# A nanobody against a bacterial VapC toxin: an annotated walk-through

The target is a VapC family toxin from a bacterial type II toxin-antitoxin system, and the binder is a nanobody. Residues are numbered sequentially along each chain as shown.

Target sequence: MEAILDTCTLIWLCCEPKNLSLKATETIDSVENSLSVSHVSIWEMALKQRSGKMVFPKPLRRWIFEQRAIWRFEWIPISLDHILRTTELPDHHNDPFDRLLIAQALKENIPIITPDVYIRQYPVETIW

Starting nanobody sequence: QVQLVESGGGSVQAGGSLRLSCAASGVTGTIVMMGWFRQAPGKQREFVAAIILSTGRTYYADSVKGRFTITRDNAKNTMYLQMDSLKPEDTAVYYCNARVLIEEDNPEDYWGQGTQVTVSS

Backbone model:
């Protein structure tokens, strides 16, 4: 199956995997599953690095490509349709990064691996 | 031109131990992950164990958890698989794998020639 990692799940996978649920871990570790990471999550991480709110073990550019090589995830780029779909979402979640991720997941019809209970209020499948 | 050379395969009775080695040479990029896969006759190649080089974190297939241990000698670019409590179903050709990041976003997989492990009852 295909699944999108949310930003928190991606960071935990790479840095603090003990924080992942058993179900998330099993889904990520299965060779039959295809993992995807949105450019939205990379943008969010870049902003947090610039503001000093997050530190990575090496420059973000190098770190991100190494993580892609390790976990073999595919990119989901941001499209205009993804952006416009955020304006059509109900007001269950206020974080613009998460709203865009939800819009992408609904458009692509794939589940999100996430601990975020607010995302579950949307008609998107979540894994945790 | 990355080359992986496996050693340490052989025959052993059930309950015995073997230690596989994989030496990497000719590396022109960054090795991000090394691991072991195995293939029994008539079956698909299956994952056994892996180690992420930047963190040292290890991963194991359920069928080998608690019996096999993957380690790395940082000084020698060599990875080891200690195989304890071997069972006949562990009989297979064991392949070393390395995933190497040659350029910014150009990962490549390299494979060794394979080493036979045979576990008799």
């Amino acid at each position: 199956m295909e699944a999108i990692l949310d930003t928190c799940t991606l960071i935990w996978l790479c840095c603090e995997p003990k924080n992942l649920s058993l179900k998330a871990t099993e889904t990520i570790d299965s060779v039959e599953n295809s993992l995807s990471v949105s450019h939205v999550s990379i943008w969010e991480m870049a902003l947090k690095q610039r503001s000093g709110k997050m530190v990575f073990p090496k420059p973000l550019r190098r770190w991100i490509f190494e993580q892609r090589a390790i976990w073999r995830f595919e990119w989901i780029p941001i499209s205009l349709d993804h952006i416009l779909r955020t304006t059509e979402l109900p007001d269950h979640h206020n974080d613009p990064f998460d709203r865009l991720l939800i819009a992408q997941a609904l458009k692509e019809n794939i589940p999100i691996i996430t601990p975020d209970v607010y995302i579950r209020q949307y008609p998107v499948e979540t894994i945790w | 031109q990355v080359q992986l050379v496996e050693s340490g395969g052989g025959s052993v009775q059930a309950g015995g131990s073997l230690r596989l080695s994989c030496a990497a040479s000719g590396v022109t990029g960054t090795i991000v992950m090394m691991g072991w896969f195995r293939q029994a006759p008539g079956k698909q190649r299956e994952f056994v164990a892996a180690i992420i080089l930047s963190t040292g974190r290890t991963y194991y297939a359920d069928s080998v958890k608690g019996r096999f241990t993957i380690t790395r000698d940082n000084a020698k670019n060599t990875m080891y698989l200690q195989m304890d409590s071997l069972k006949p179903e562990d009989t297979a050709v064991y392949y070393c794998n390395a995933r190497v990041l040659i350029e910014e976003d150009n990962p490549e997989d390299y494979w060794g020639q394979g080493t036979q492990v045979t576990v008799s009852s």

Every structure and every change in binding described here was computed by a predictive model; nothing was measured in the lab.

## CDR3 and the target's arginines

The first candidate combined two mutations, I52Y in CDR2 and E104L in CDR3. Its predicted affinity fell sharply, so the starting design stayed in place. In that design, I52 packed against the target's I70 and W71, while E104 lay against R61 and F65 and formed a salt bridge with R61. The model could not place the new candidate reliably, so there are no new contacts to compare. Leucine cannot replace the lost negative charge, which may have contributed, but the two mutations were not separated.

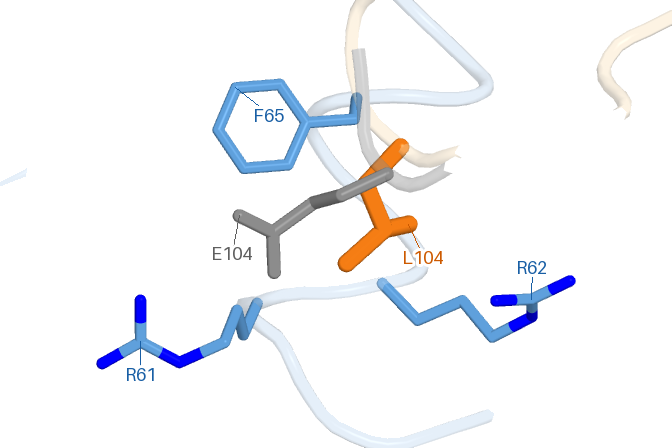
Close-up of E104L, with the old side chain in gray, the new one in orange and the target's R61, R62 and F65 in blue. In every panel, a dashed line is a polar contact in that particular model; some don't hold up in repeat predictions, and the text doesn't count them.

The next candidate carried P107D alone, also in CDR3. By the score it was superior to the starting design, and it became the best design so far. P107 had only packed on the target's A69. D107 kept that contact and added a salt bridge with R72. Elsewhere, the binder's L101 now reached A69, and D105 gained a hydrogen bond to W75. The likely reason for the gain is charge: an acid suits a spot beside an arginine better than a neutral proline does.

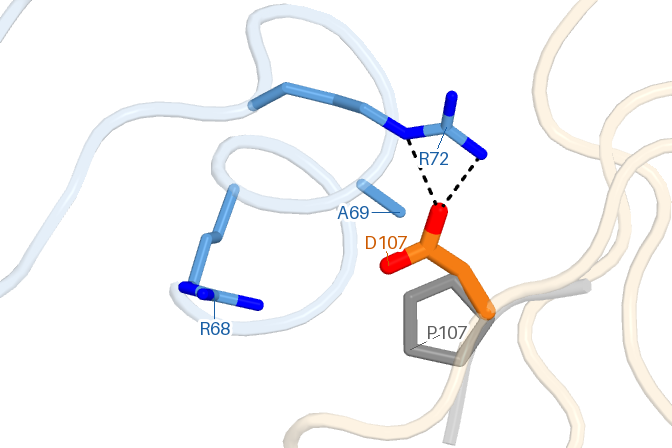
Close-up of P107D with the target's R68, A69 and R72.

V32L in CDR1 and E104D in CDR3 were then tried together. Predicted affinity fell, and neither mutation was kept. V32 had touched the target's E66, A69 and I70; L32 no longer touched A69. D104 held the salt bridge with R61 and the contact with F65, but stopped packing on R61. L101 also lost A69, and D105 lost its hydrogen bond to W75. Aspartate has the same charge as glutamate but is shorter, which may explain the thinner contact with R61. How much each mutation cost is unknown.

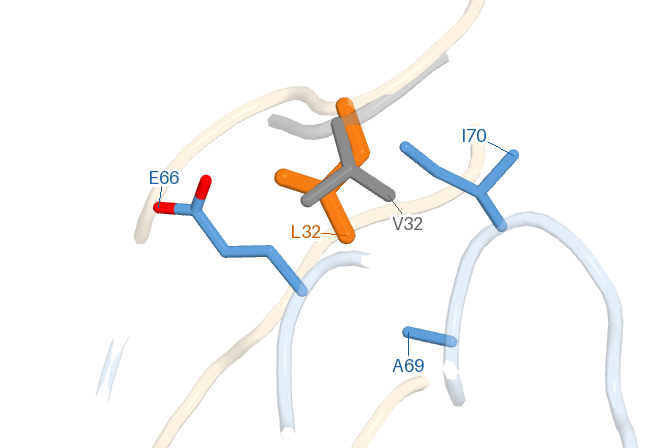
Close-up of V32L with the target's E66, A69 and I70.

## CDR1 and CDR2 beside P17 and I70

Attention moved to M33Y in CDR1 with R57V in CDR2. This pair was inferior by the score, and the best design so far was unchanged. M33 had made only a marginal contact with the target's I70, and Y33 made no lasting one. R57 had packed on P17, whereas V57 scarcely reached it. Valine is much smaller than arginine, so a loss of reach at position 57 is a reasonable inference, though the pair was tested only together.

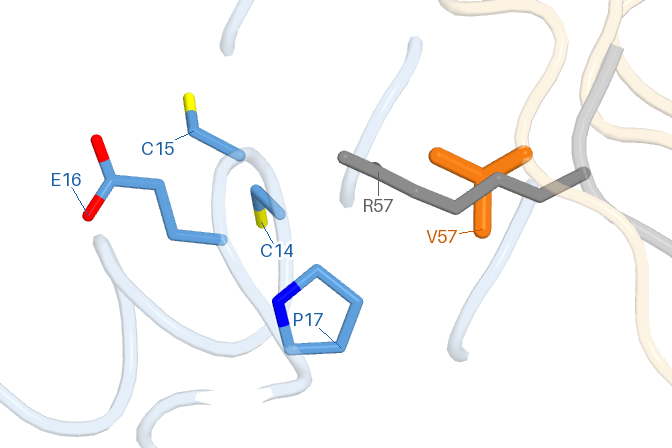
Close-up of R57V with the target's C14, C15, E16 and P17.

Back in CDR3, a candidate joined E104F to D105V. Predicted affinity dropped steeply, and the design was set aside. Before the change, E104 paired with the target's R61 and also packed on F65. D105 packed on F65 and R68, formed a salt bridge with R68 and hydrogen-bonded to W75. The model gave no dependable placement for the altered binder, so the fate of these contacts is unknown. Removing two negative charges that faced two arginines is a plausible cause, but the result cannot be divided between them.

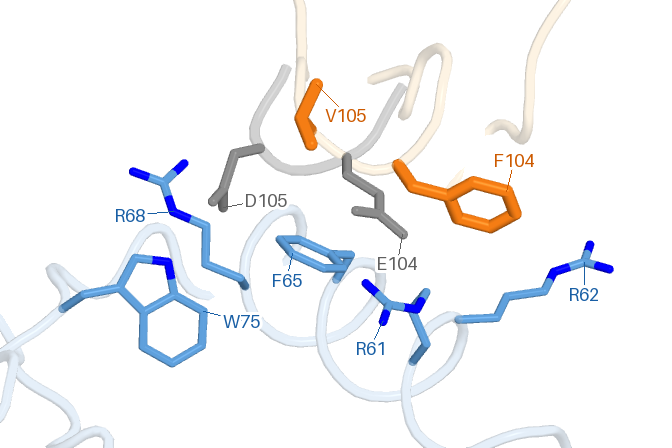
Close-up of E104F and D105V with the target's R61, R62, F65, R68 and W75.

Positions 33 and 57 were revisited with M33K and R57Y. Predicted affinity rose, and both mutations were carried forward. K33 made a hydrogen bond to the backbone of the target's I70 and packed on the same residue, where M33 had made only slight contact. Y57 kept P17, added packing on D29 and W71, and hydrogen-bonded to D29. Nearby, F47 reached V31, I52 regained W71 and Y59 met D29. There were losses too: L101 left F65, and D105 again lost W75. Tyrosine offers both an aromatic ring and a polar hydroxyl, which fits its mixed set of contacts, but this candidate alone does not show which mutation mattered more.

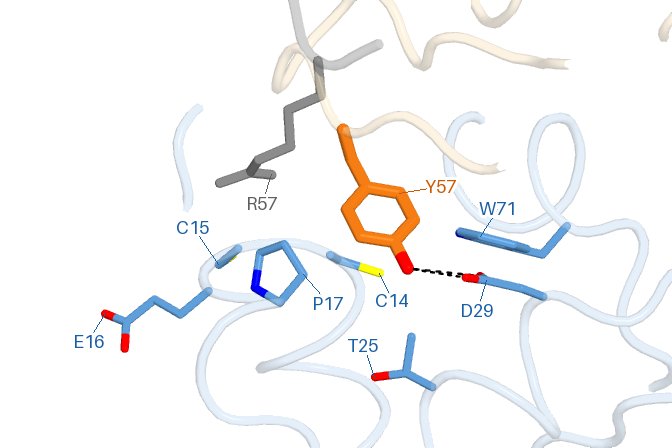
Close-up of R57Y with the target's C14, C15, E16, P17, T25, D29 and W71.

## The I70 and W71 surface, and the ends of the loops

The next pair was I52V in CDR2 and D105L in CDR3. Predicted affinity was essentially unchanged, and the best design so far stood. V52 still packed on the target's I70 but no longer on W71. L105 kept F65 while giving up the salt bridge with R68, and V32 lost its contact with E66. A lost salt bridge might be expected to cost something, so one mutation may have offset the other; the pair cannot settle that.

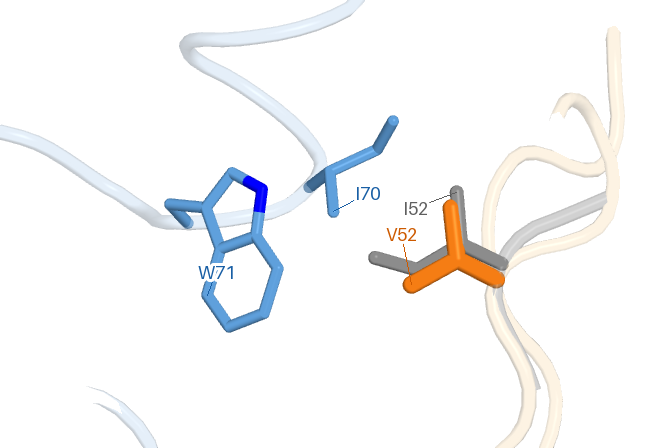
Close-up of I52V with the target's I70 and W71.

S54Y in CDR2 was tested by itself. It left the prediction about level, and it was not adopted. S54 had only grazed the target's I70, whereas Y54 packed on P57 and K58. Meanwhile, L101 lost A69. The larger aromatic side chain found new surface, but the added contact evidently brought no net predicted benefit.

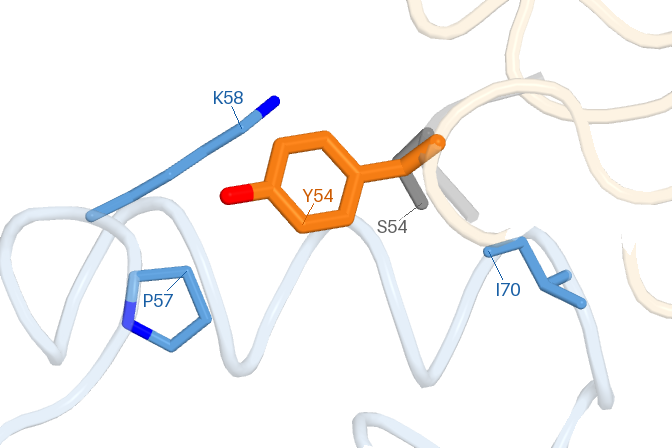
Close-up of S54Y with the target's P57, K58 and I70.

Two CDR3 mutations followed together, L101M and D107H. Predicted affinity fell a long way, and the best design so far remained. M101 kept the contacts L101 had made with the target's E66 and A69. H107 packed on R68, A69 and R72, but the salt bridge between D107 and R72 was gone. Further away, V32 lost E66, Y57 lost its hydrogen bond to D29 and its packing on W71, and the binder's D62 came close to the like-charged E26. D105 did regain its hydrogen bond to W75. Histidine touched more residues than aspartate but lacks its negative charge, a likely part of the problem, though L101M may also have contributed.

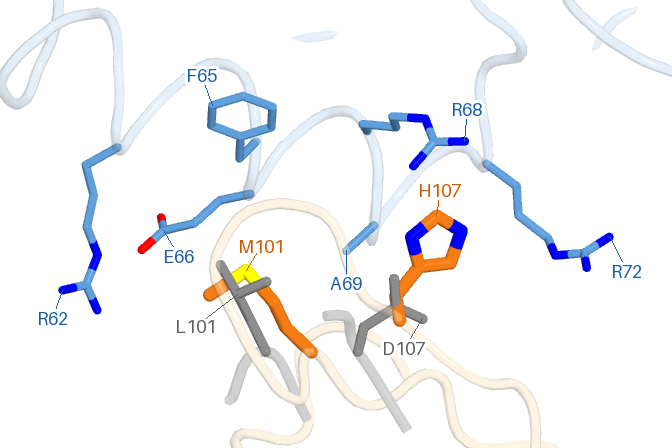
Close-up of L101M and D107H with the target's R62, F65, E66, R68, A69 and R72.

## Positions 57 and 33 again

Y57R was next, paired with E108Q in CDR3. The candidate was inferior by the score, so Y57 and E108 were retained. R57 hydrogen-bonded to the backbone of the target's C14 and C15 and still packed on P17, but it lost D29 and W71. Other contacts thinned as well: K33 stopped packing on I70, F47 left V31 and Y59 left D29. Q108, like E108, only skimmed R72. The lost aromatic ring at position 57 may account for some of the fall, with E108Q a possible contributor.

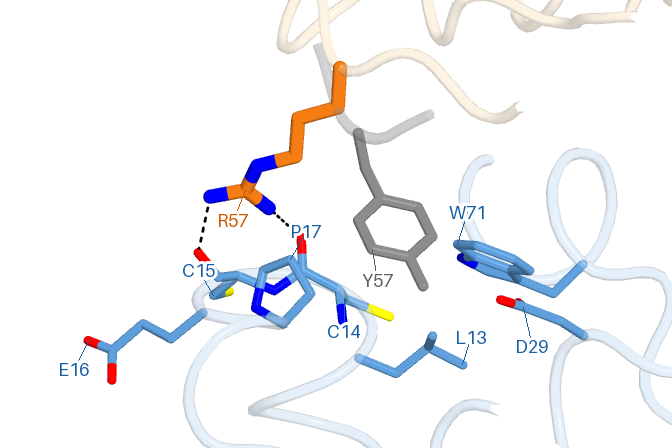
Close-up of Y57R with the target's L13, C14, C15, E16, P17, D29 and W71.

A subtler change at the same position, Y57F, came with D105T. Predicted affinity fell sharply, and neither mutation was kept. F57 packed only on the target's P17, without the contacts to D29 and W71 or the hydrogen bond to D29. T105 still packed on F65 but had no salt bridge with R68. Phenylalanine lacks tyrosine's hydroxyl and threonine lacks aspartate's charge, so both changes removed polar interactions; their separate costs remain unknown.

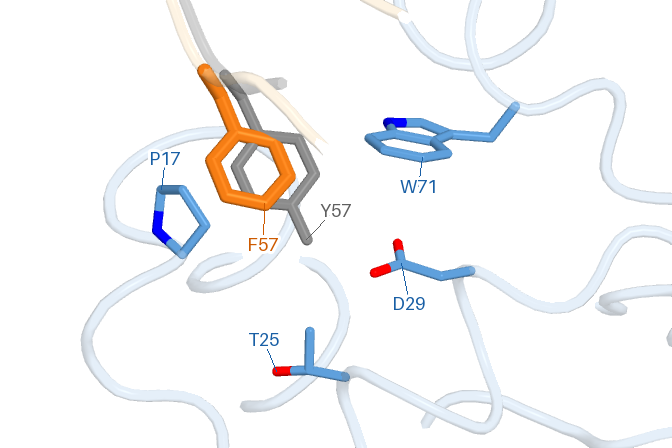
Close-up of Y57F with the target's P17, T25, D29 and W71.

K33F then tested CDR1 alone. Its predicted affinity was lower, and K33 stayed. The lysine's hydrogen bond to the backbone of the target's I70 disappeared, and F33 made only faint contact with that residue. F47 lost V31, I52 lost W71 and Y57 lost its hydrogen bond to D29, although L101 regained F65. Because this was a single mutation, the fall belongs to it. The simplest inference is that phenylalanine's side chain cannot supply the hydrogen bond that lysine made.

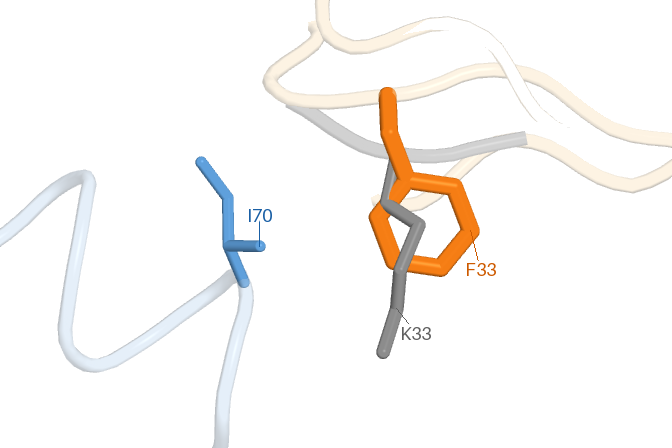
Close-up of K33F with the target's I70.

## The middle of CDR2 and the outer contacts

I52V returned, this time with T58A, also in CDR2. The pair was superior by the score and became the best design so far. V52 kept its packing on the target's I70 and gave up W71. Neither T58 nor A58 made a lasting contact with the target. The listed contacts therefore do not explain the gain, and it cannot be assigned to either mutation.

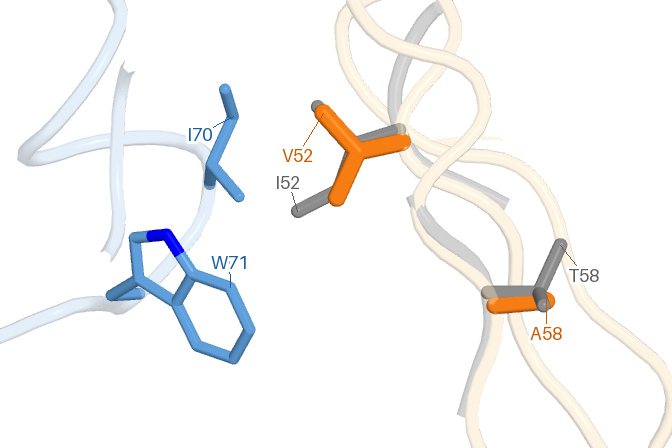
Close-up of I52V and T58A with the target's I70 and W71.

On this new background, V32I in CDR1 was combined with V52Y in CDR2. Predicted affinity fell steeply, and both valines were retained. V32 had packed on the target's E66, A69 and I70, and V52 on I70. The model did not arrive at a trustworthy placement for the new pair, so no contact-level account is possible. Tyrosine is far bulkier than valine and may fit poorly at position 52, but V32I changed at the same time.

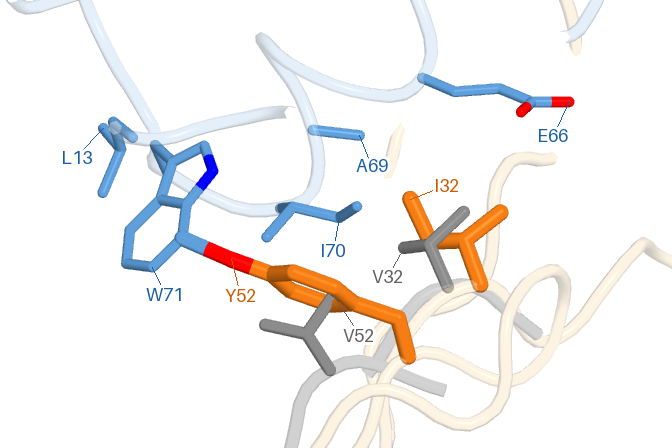
Close-up of V32I and V52Y with the target's L13, E66, A69, I70 and W71.

S54D in CDR2 and I102L in CDR3 came next. Predicted affinity barely moved, and the best design so far was kept. S54 had no lasting contact, while D54 formed a salt bridge with the target's K58 but also sat near the like-charged E66. Those opposing charge effects may have roughly cancelled. Position 102 made no lasting contact before or after.

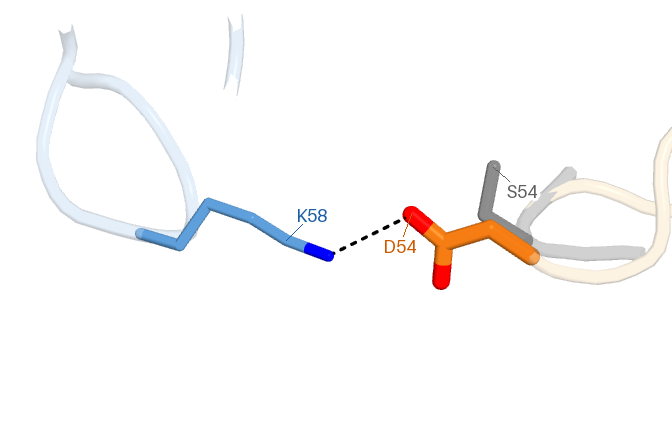
Close-up of S54D with the target's K58.

The last candidate carried E108D alone in CDR3. It was level with the best design so far and did not replace it. Both acids only brushed the target's R72. Since the charge was preserved and the contact was slight either way, a flat result is unsurprising.

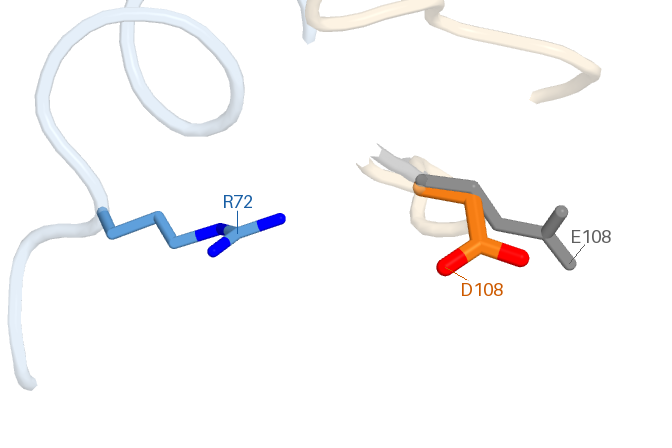
Close-up of E108D with the target's R72.

The overall best was therefore the design carrying M33K, I52V, R57Y, T58A and P107D, with predicted affinity far above that of the starting nanobody.

Final nanobody sequence: QVQLVESGGGSVQAGGSLRLSCAASGVTGTIVKMGWFRQAPGKQREFVAAIVLSTGYAYYADSVKGRFTITRDNAKNTMYLQMDSLKPEDTAVYYCNARVLIEEDNDEDYWGQGTQVTVSS

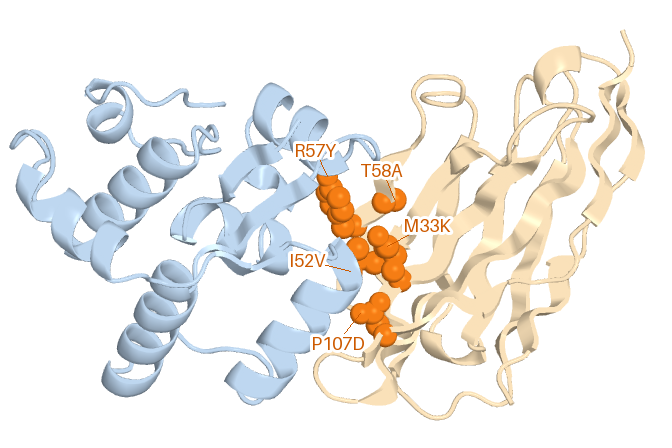
The whole final complex, with the target in pale blue, the binder in pale orange and the side chains that differ from the start as orange spheres.

## What this target wants from a binder

The predictions favor acids in CDR3 facing the target's arginines. D107, opposite R72, has the clearest support: P107D raised predicted affinity by itself, and the candidate with histidine there fell far. E104 pairs with R61, and every candidate that changed it did worse, though always with a partner mutation. D105 pairs with R68, but its evidence is mixed: candidates with valine or threonine fell sharply, while one with leucine held level alongside I52V.

At position 33, the predictions favor a lysine that can hydrogen-bond to the backbone of I70; K33F alone was costly. At position 57, they favor tyrosine, which meets P17, D29 and W71. Candidates with valine, arginine or phenylalanine there all fell, each with a second change.

Near I70, small aliphatic side chains look suitable. Valine at 52 was tolerated or part of a gain, while both candidates with tyrosine there fell sharply. V32 is best left alone, since its leucine and isoleucine versions appeared only in losing pairs. Positions 54 and 108 offer little: added contact at 54 brought no predicted gain, and E108D changed nothing. Above all, the predictions advise against trading a well-placed charge or hydrogen bond for mere bulk.